Engineer: An arginine juts from a strand of our target, a cupin from Alphaproteobacteria, toward a designed nanobody.

The target sequence: MCGAHNQDDTNLATGTLQVDDERVRITRYDFQPGQETGWHRHEYPYAVVPLVDGTLRIVDAQGEKLVPLSAGISYSRPAGVEHNVFNGGQAHMAFVEVEMKG

The starting nanobody: EVQLLESGGGEVQPGGSLRLSCAASGFTISDYFLSWYRQAPGKQREWVSTILPNGRTLYAESVKGRFTISRDNAKNTLYLQMSSLRAEDTAVYYCAASKYMRDDDSNFDYWGQGTLVTVKP

This is the structural model for those sequences.
């Protein structure tokens, strides 16, 4: 009865590396509802550029929170952020992450 | 001095409606990202809704179709119209304002003190 369920064994979002040079690393992430990045630490400061409206559910050492995303409305975070990021909504989520290497 | 002051909370029966207000003083709301958050007893504060400077609105899935965020720039006031209220909507509701989009509620520029909404069982 394999064809009836619609999540993969790892439940991981899909990362598509677009640029990785001496200055930046740019990755597009795509999430089905409930998918997650997995726990990770950001080596570089980074910007997030949402491609659709939606909601992230972000889990870190302090707990979890819902974060709204609006298409085209970017934000940034410092290096050292450590968390797991889930699609907190009921629709496909996508954003581009731009890491700034210095 | 900057203040955000919520009002309009109270007790309501399931299925009822309430309108919350958040009056701002000391700054002009029109250029701000304006949000409602809520905190139920024993739970973490959670995001409910945001209205952007350009008027676009965003809602948490749990409230979509039941709650409407709006603002009146002339009155410098943010609103949350709540309908079809359920027991799980019981919480203290806070308004918050930020000049930039935030992914961390600890980075909002201004927070209100909260207004209690109780939906009877």
């Amino acid at each position: 009865m394999c064809g009836a369920h619609n999540q993969d064994d790892t439940n991981l979002a899909t990362g598509t590396l677009q640029v990785d040079d001496e200055r930046v690393r740019i990755t597009r992430y795509d999430f089905q509802p409930g998918q997650e990045t997995g726990w990770h630490r950001h080596e570089y400061p980074y910007a997030v550029v949402p491609l659709v409206d939606g909601t992230l559910r972000i889990v870190d050492a302090q707990g979890e929170k819902l974060v709204p995303l609006s298409a085209g409305i970017s934000y940034s975070r410092p290096a050292g952020v450590e968390h797991n990021v889930f699609n907190g909504g009921q629709a496909h989520m996508a954003f581009v992450e731009v890491e700034m290497k210095g | 001095e900057v203040q955000l002051l919520e009002s309009g909370g109270g007790e309501v029966q399931p299925g009822g409606s309430l309108r919350l207000s958040c009056a701002a003083s000391g700054f002009t709301i029109s250029d701000y990202f304006l949000s409602w958050y809520r905190q139920a007893p024993g739970k973490q504060r959670e995001w409910v809704s945001t209205i952007l400077p350009n008027g676009r609105t965003l809602y948490a899935e749990s409230v979509k179709g039941r709650f409407t965020i709006s603002r009146d720039n002339a009155k410098n006031t943010l609103y949350l119209q709540m309908s079809s209220l359920r027991a799980e909507d019981t919480a203290v509701y806070y308004c918050a304002a930020s000049k930039y989009m935030r992914d961390d509620d600890s980075n909002f520029d201004y927070w209100g003190q909260g207004t209690l909404v109780t939906v009877k069982p």

What surrounds that arginine?

Analyst: It is Arg77, numbering each chain sequentially rather than by an antibody scheme. It shares a patch with the target's Lys65, Val67 and Tyr75, while nearby loops present Asp53, Ser70 and Ile73. Every structure and outcome here is a computed prediction, untested by experiment. Each step modifies the parent sequence, meaning the best nanobody so far.

Engineer: The binder's Phe33, in CDR1, rests against the target's Ile73. Does F33W leave the target bound more firmly?

Analyst: No, less firmly, by prediction. The variant has no reliable docked position, perhaps because the larger ring crowds that loop.

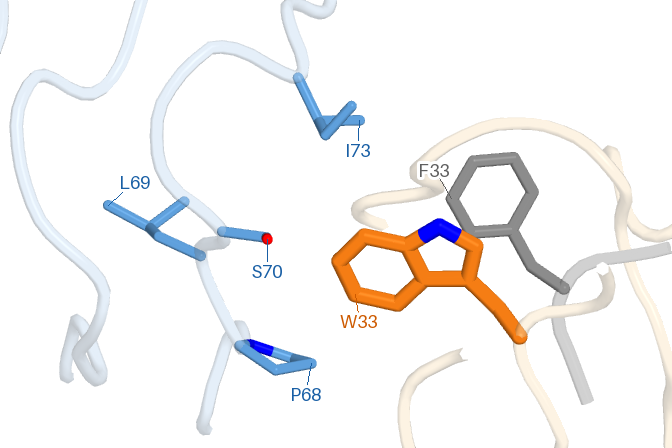
F33W is shown with the old side chain gray, the new one orange, and the target's Pro68, Leu69, Ser70 and Ile73 blue. In every panel, a dashed line is a polar contact in that particular model; the text counts only contacts that most of the models share.

Engineer: Tyr59 in CDR2 only grazes the target's Thr55. Is Y59W bad news for binding?

Analyst: Yes, the prediction is bad news, and the binder's placement becomes uncertain. So marginal a contact doesn't explain why.

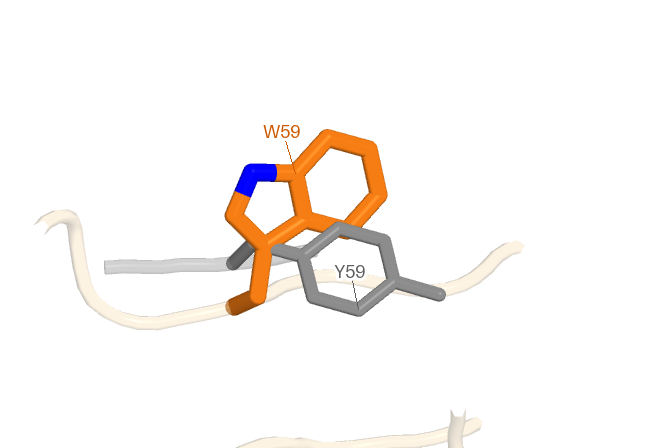
Y59W is shown with no target residue close enough to draw.

Engineer: Leu52 in CDR2 also leans on the target's Ile73. Is L52H favourable or unfavourable?

Analyst: Unfavourable, as modelled, with no dependable arrangement of the complex. Polar histidine is probably a poorer partner for isoleucine's hydrocarbon side chain.

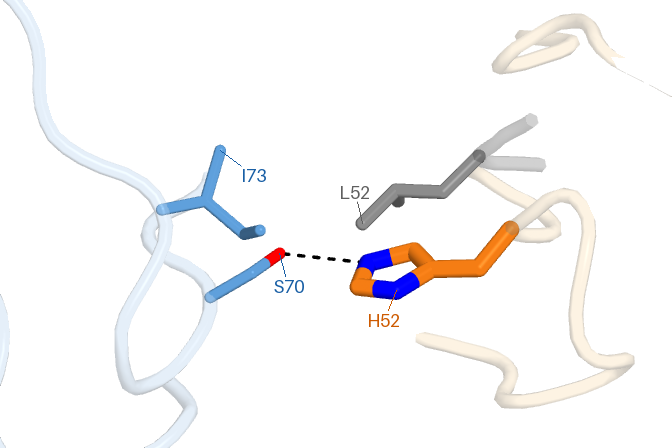
L52H is shown with the target's Ser70 and Ile73.

Engineer: Arg56 in CDR2 forms a salt bridge with the target's Asp53 and hydrogen bonds to Ser70 and the Ala71 backbone. Asp104 in CDR3 pairs with the target's Lys65 and Arg77. Changing both, along with Phe33 beside the target's Ile73, does F33L+R56K+D104I make a better binder?

Analyst: No, a worse one is predicted, and its contacts can't be trusted. Losing an acid near basic residues could hurt, but the substitutions can't be judged separately.

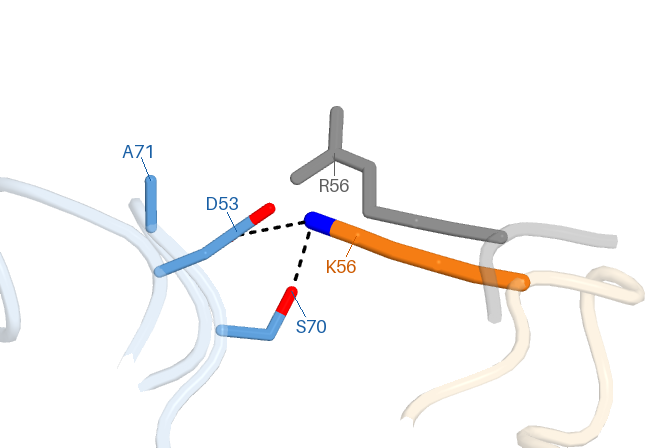
R56K is shown with the target's Asp53, Ser70 and Ala71.

Engineer: Is R56I alone, replacing that partner of the target's Asp53, a gain or a loss?

Analyst: Seemingly a loss in predicted binding, with no settled pose. Isoleucine's side chain offers neither charge nor hydrogen bonds, which this polar spot probably needs.

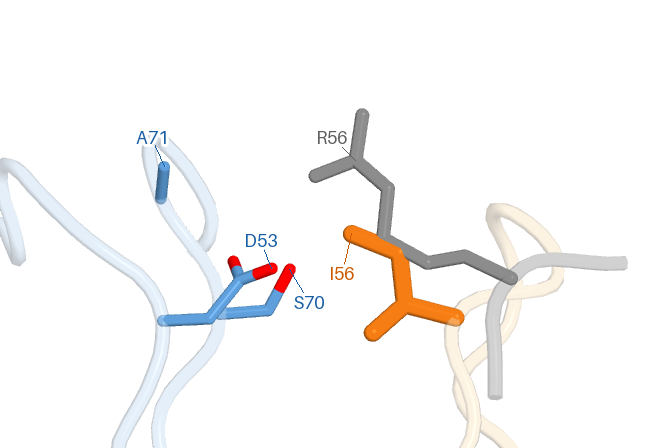
R56I is shown with the target's Asp53, Ser70 and Ala71.

Engineer: R56Q+D104G+D105N changes the same salt-bridging binder residues, plus Asp105, which brushes the target's Lys65. Is the target held more firmly?

Analyst: No, less firmly in the prediction, which finds no convincing docking. Removing these charges plausibly weakens the attraction, though no single substitution can be blamed.

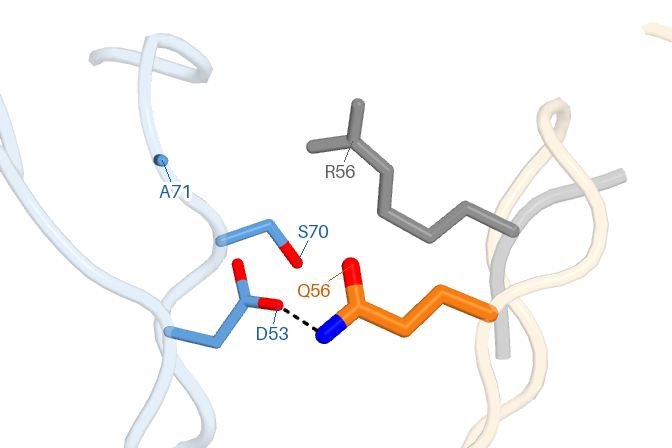
R56Q is shown with the target's Asp53, Ser70 and Ala71.

Engineer: Asp103 in CDR3 lies against the target's Val67, Tyr75 and Arg77, with a salt bridge to Arg77 and a backbone hydrogen bond to Lys65. The binder's Leu52 meets the target's Ile73, while Phe108 in CDR3 has no lasting contact. Is L52Y+D103E+F108L bad news?

Analyst: Yes, bad news for modelled binding. The interface is too uncertain to show which change is responsible.

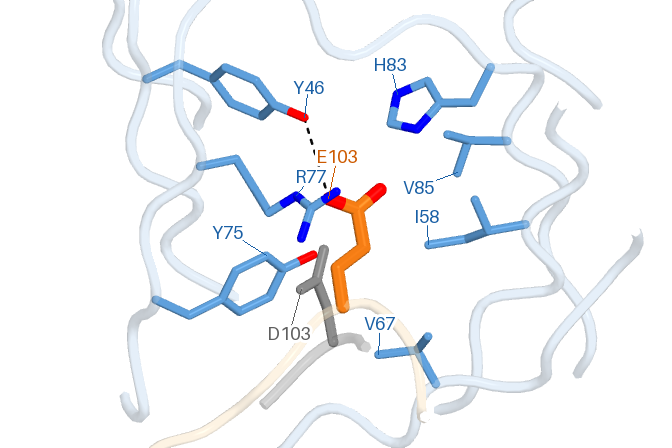
D103E is shown with target residues including Ile58, Val67, Tyr75 and Arg77.

Engineer: Asn107 in CDR3 just reaches the target's Arg77. Is N107Y favourable or unfavourable?

Analyst: Unfavourable, by prediction, and no clear pose emerges. A bulky ring may fit poorly there. The starting nanobody remains the parent sequence.

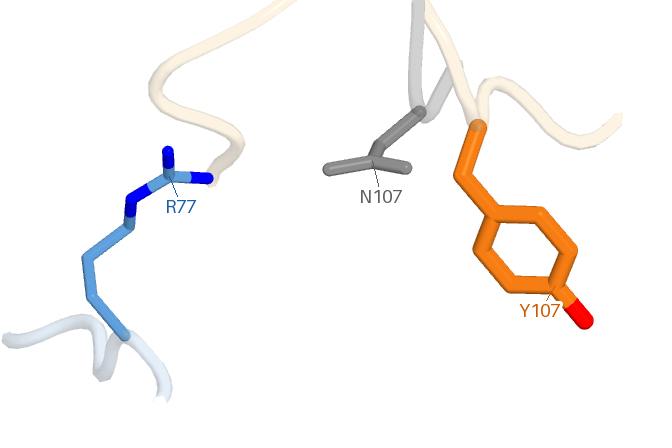
N107Y is shown with the target's Arg77.

Engineer: Back to the binder's Asp103, paired with the target's Arg77. Does D103E alone make a better binder?

Analyst: Yes, it is predicted to, and it enters the parent sequence. Glu103 keeps the packing and salt bridge and also reaches the target's Ile58, although its backbone hydrogen bond and Asp104's salt bridge to the target's Lys65 disappear. The extra methylene probably fills the patch better while preserving the charge. That points to L52Y, F108L or the combination as the earlier trouble.

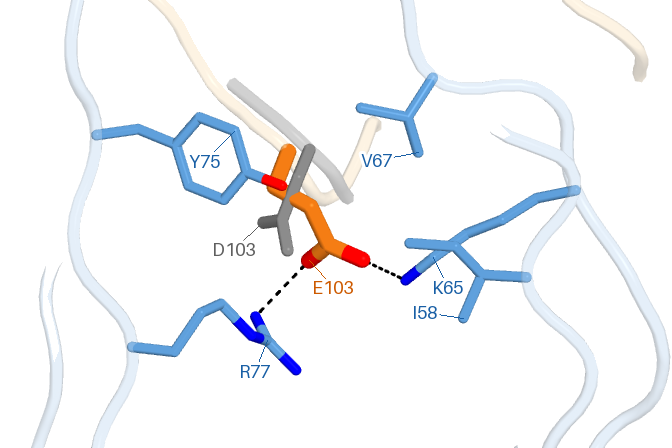
D103E is shown with the target's Ile58, Lys65, Val67, Tyr75 and Arg77.

Engineer: The binder's Asp105 now has no consistent contact with the target. Is D105P a gain or a loss?

Analyst: Seemingly neither; the prediction is a wash. Proline makes no lasting contact either, and the parent sequence stays unchanged.

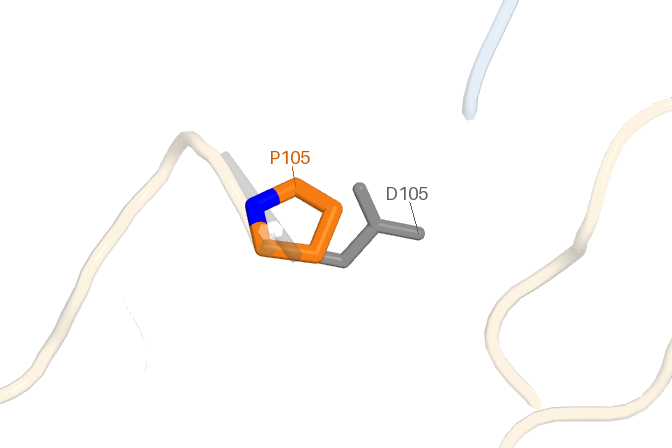
D105P is shown with no target residue close enough to draw.

Engineer: The binder's Leu58, in CDR2, nestles against the target's Asp53, Pro68 and Ser70. Does L58V tighten the hold?

Analyst: No, the computed hold is looser, and the placement is doubtful. Valine may be too short to span that surface.

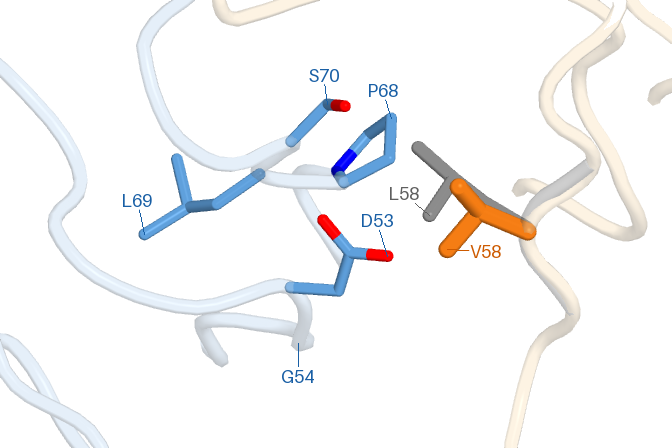
L58V is laid onto the parent's pose beside target residues including Asp53, Pro68 and Ser70.

Engineer: Is L58Y, at that same packed leucine, bad news?

Analyst: Yes, very bad: predicted binding is far worse, with no credible pose. Since smaller and larger replacements both lose, leucine's size and shape seem to matter.

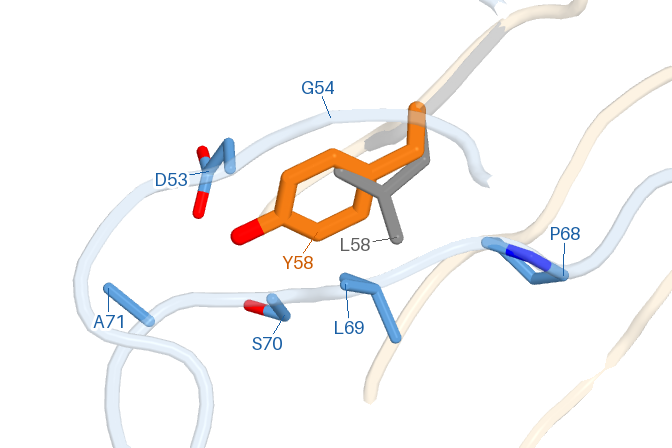
L58Y is laid onto the parent's pose beside target residues including Asp53, Pro68, Ser70 and Ala71.

Engineer: The binder's Glu103 touches the target's Ile58, Val67 and Tyr75 and pairs with Arg77. Is E103L favourable or unfavourable?

Analyst: Strongly unfavourable, as computed, and the binder can't be placed reliably. Despite the hydrophobic neighbours, this position probably needs its negative charge.

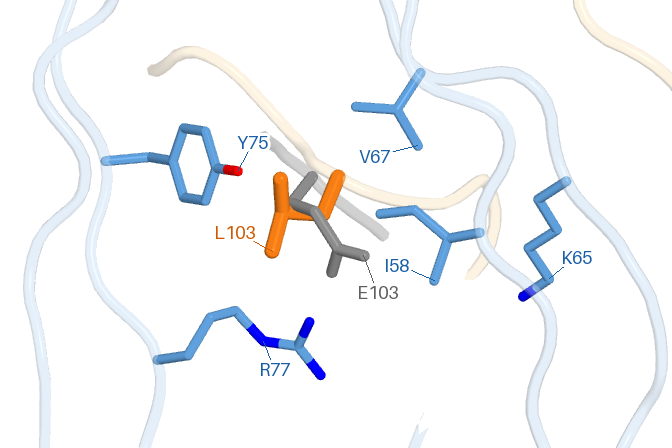
E103L is shown with the target's Ile58, Lys65, Val67, Tyr75 and Arg77.

Engineer: The binder's Arg56 still engages the target's Asp53, Ser70 and Ala71, while Ser98 and Asp105 in CDR3 make no regular contact. Does R56K+S98A+D105P make a better binder?

Analyst: Yes, in the prediction, and all three are carried forward. Lys56 keeps the bonds to the target's Asp53 and Ser70 but not Ala71, and the binder's Leu58 leaves the target's Pro68. Ala98 and Pro105 gain no contacts, so the interface doesn't explain the improvement. CDR3's shape might benefit, but D105P alone looks neutral and the other substitutions aren't isolated.

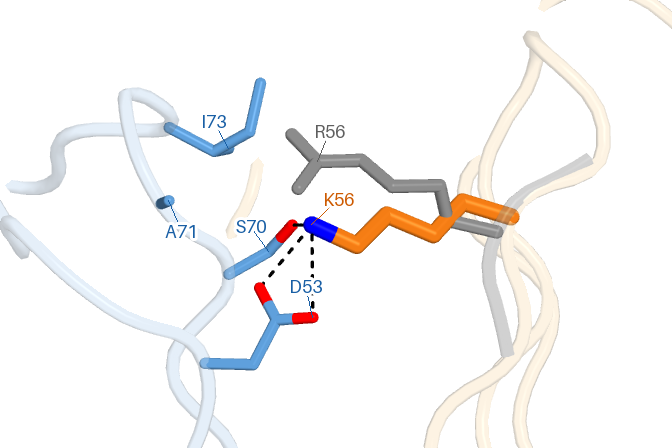
R56K is shown with the target's Asp53, Ser70, Ala71 and Ile73.

Engineer: In this parent sequence, Asp104 only skims the target's Lys65 and Arg77. Is D104Q a gain or a loss?

Analyst: Seemingly a loss, as modelled, even though Gln104 settles against Arg77. Negative charge near those basic residues probably helps without close contact.

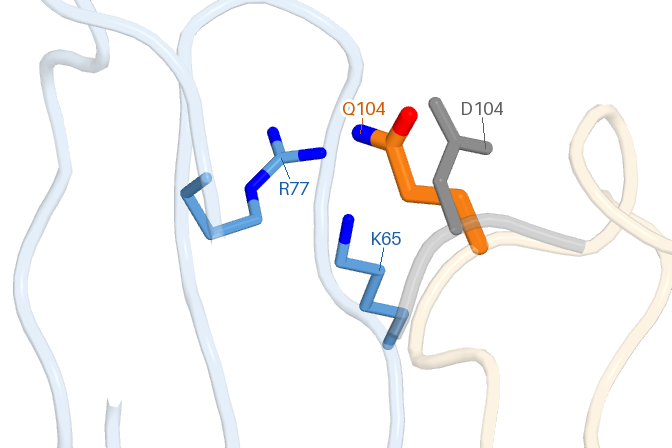
D104Q is shown with the target's Lys65 and Arg77.

Engineer: The binder's Glu103 now forms salt bridges to the target's Lys65 and Arg77, alongside its packing. Does E103Y leave the target bound more firmly?

Analyst: No, less firmly, by prediction. Tyr103 still lies against the target's Ile58, Val67, Tyr75 and Arg77, but its salt bridges are gone. The binder's Asp104 picks up one with Lys65, apparently too little compensation. As with leucine, packing seems no substitute for charge.

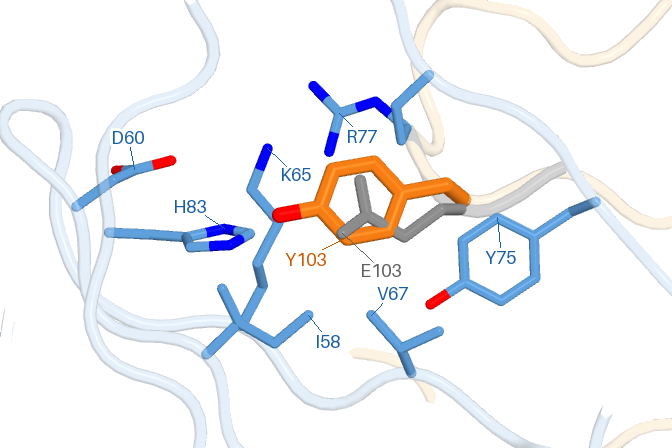
E103Y is shown with target residues including Ile58, Lys65, Val67, Tyr75 and Arg77.

Engineer: Thr50 in CDR2 lightly touches the target's Pro68. Is T50Y bad news?

Analyst: Yes, predicted binding falls. Tyr50 presses against Pro68, and the binder's Leu58 gains contact with the target's Ser70, so the contacts offer no clear reason.

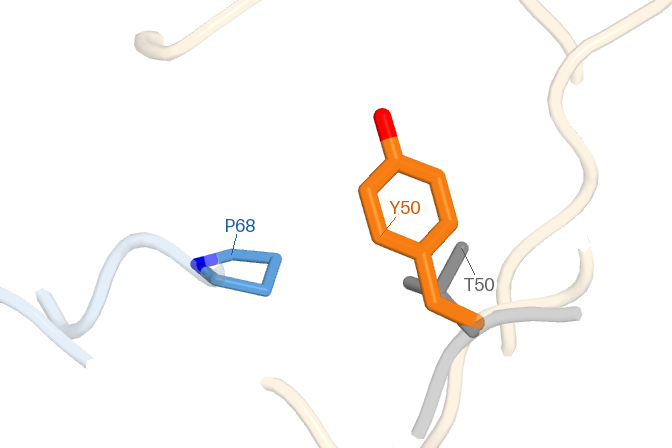
T50Y is shown with the target's Pro68.

Engineer: The binder's Asn107 currently has no stable contact with the target. Is N107D favourable or unfavourable?

Analyst: Strongly favourable in the prediction, so it joins the parent sequence. Asp107 only grazes the target's Arg77, but the binder's Glu103 gains packing against Lys65 and a hydrogen bond to Tyr75 on the target. The binder's Leu58 loses contact with the target's Asp53. Aspartate adds charge without tyrosine's bulk, which may seat CDR3 better against the basic patch.

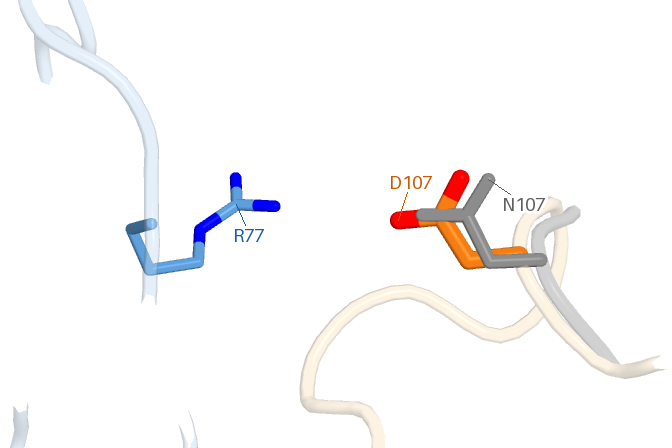
N107D is shown with the target's Arg77.

Engineer: Which design is best overall?

Analyst: The one carrying R56K+S98A+D103E+D105P+N107D. It is predicted to bind far better than the start, with a confidently modelled interface.

Its sequence: EVQLLESGGGEVQPGGSLRLSCAASGFTISDYFLSWYRQAPGKQREWVSTILPNGKTLYAESVKGRFTISRDNAKNTLYLQMSSLRAEDTAVYYCAAAKYMREDPSDFDYWGQGTLVTVKP

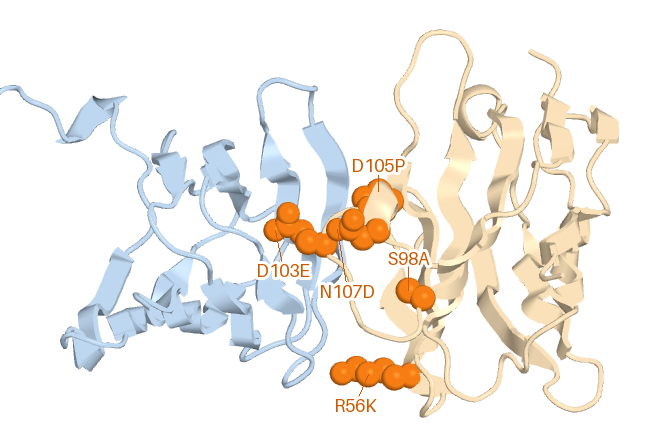
The final complex is shown with the target pale blue, the binder pale orange, and side chains that differ from the start as orange spheres.

Engineer: So what does this target want from a binder?

Analyst: The predictions favour an acidic CDR3 facing the target's Lys65 and Arg77. At its centre is Glu103, long enough to pair with both, pack against the target's Ile58 and Val67, and hydrogen bond to its Tyr75. Aspartates at binder positions 104 and 107 appear to help with little direct contact, whereas the charge at 105 is dispensable.

They also favour a positive side chain at binder position 56, lysine in the best design, for the target's Asp53 and Ser70. The binder's hydrophobic Phe33, Leu52 and Met101 cover the target's Ile73. From the framework, Trp47 meets the target's Pro68 and Gln44 bonds to its Gln62 backbone, though no step varies Trp47, Gln44 or Met101.

On the binder, the predictions argue against neutralizing 56, 103 or 104, putting histidine at 52, replacing Leu58 with valine or tyrosine, and adding aromatic bulk at 33, 50, 59 or 107. Well-placed charge on a side chain that fits appears to serve this site better than extra size.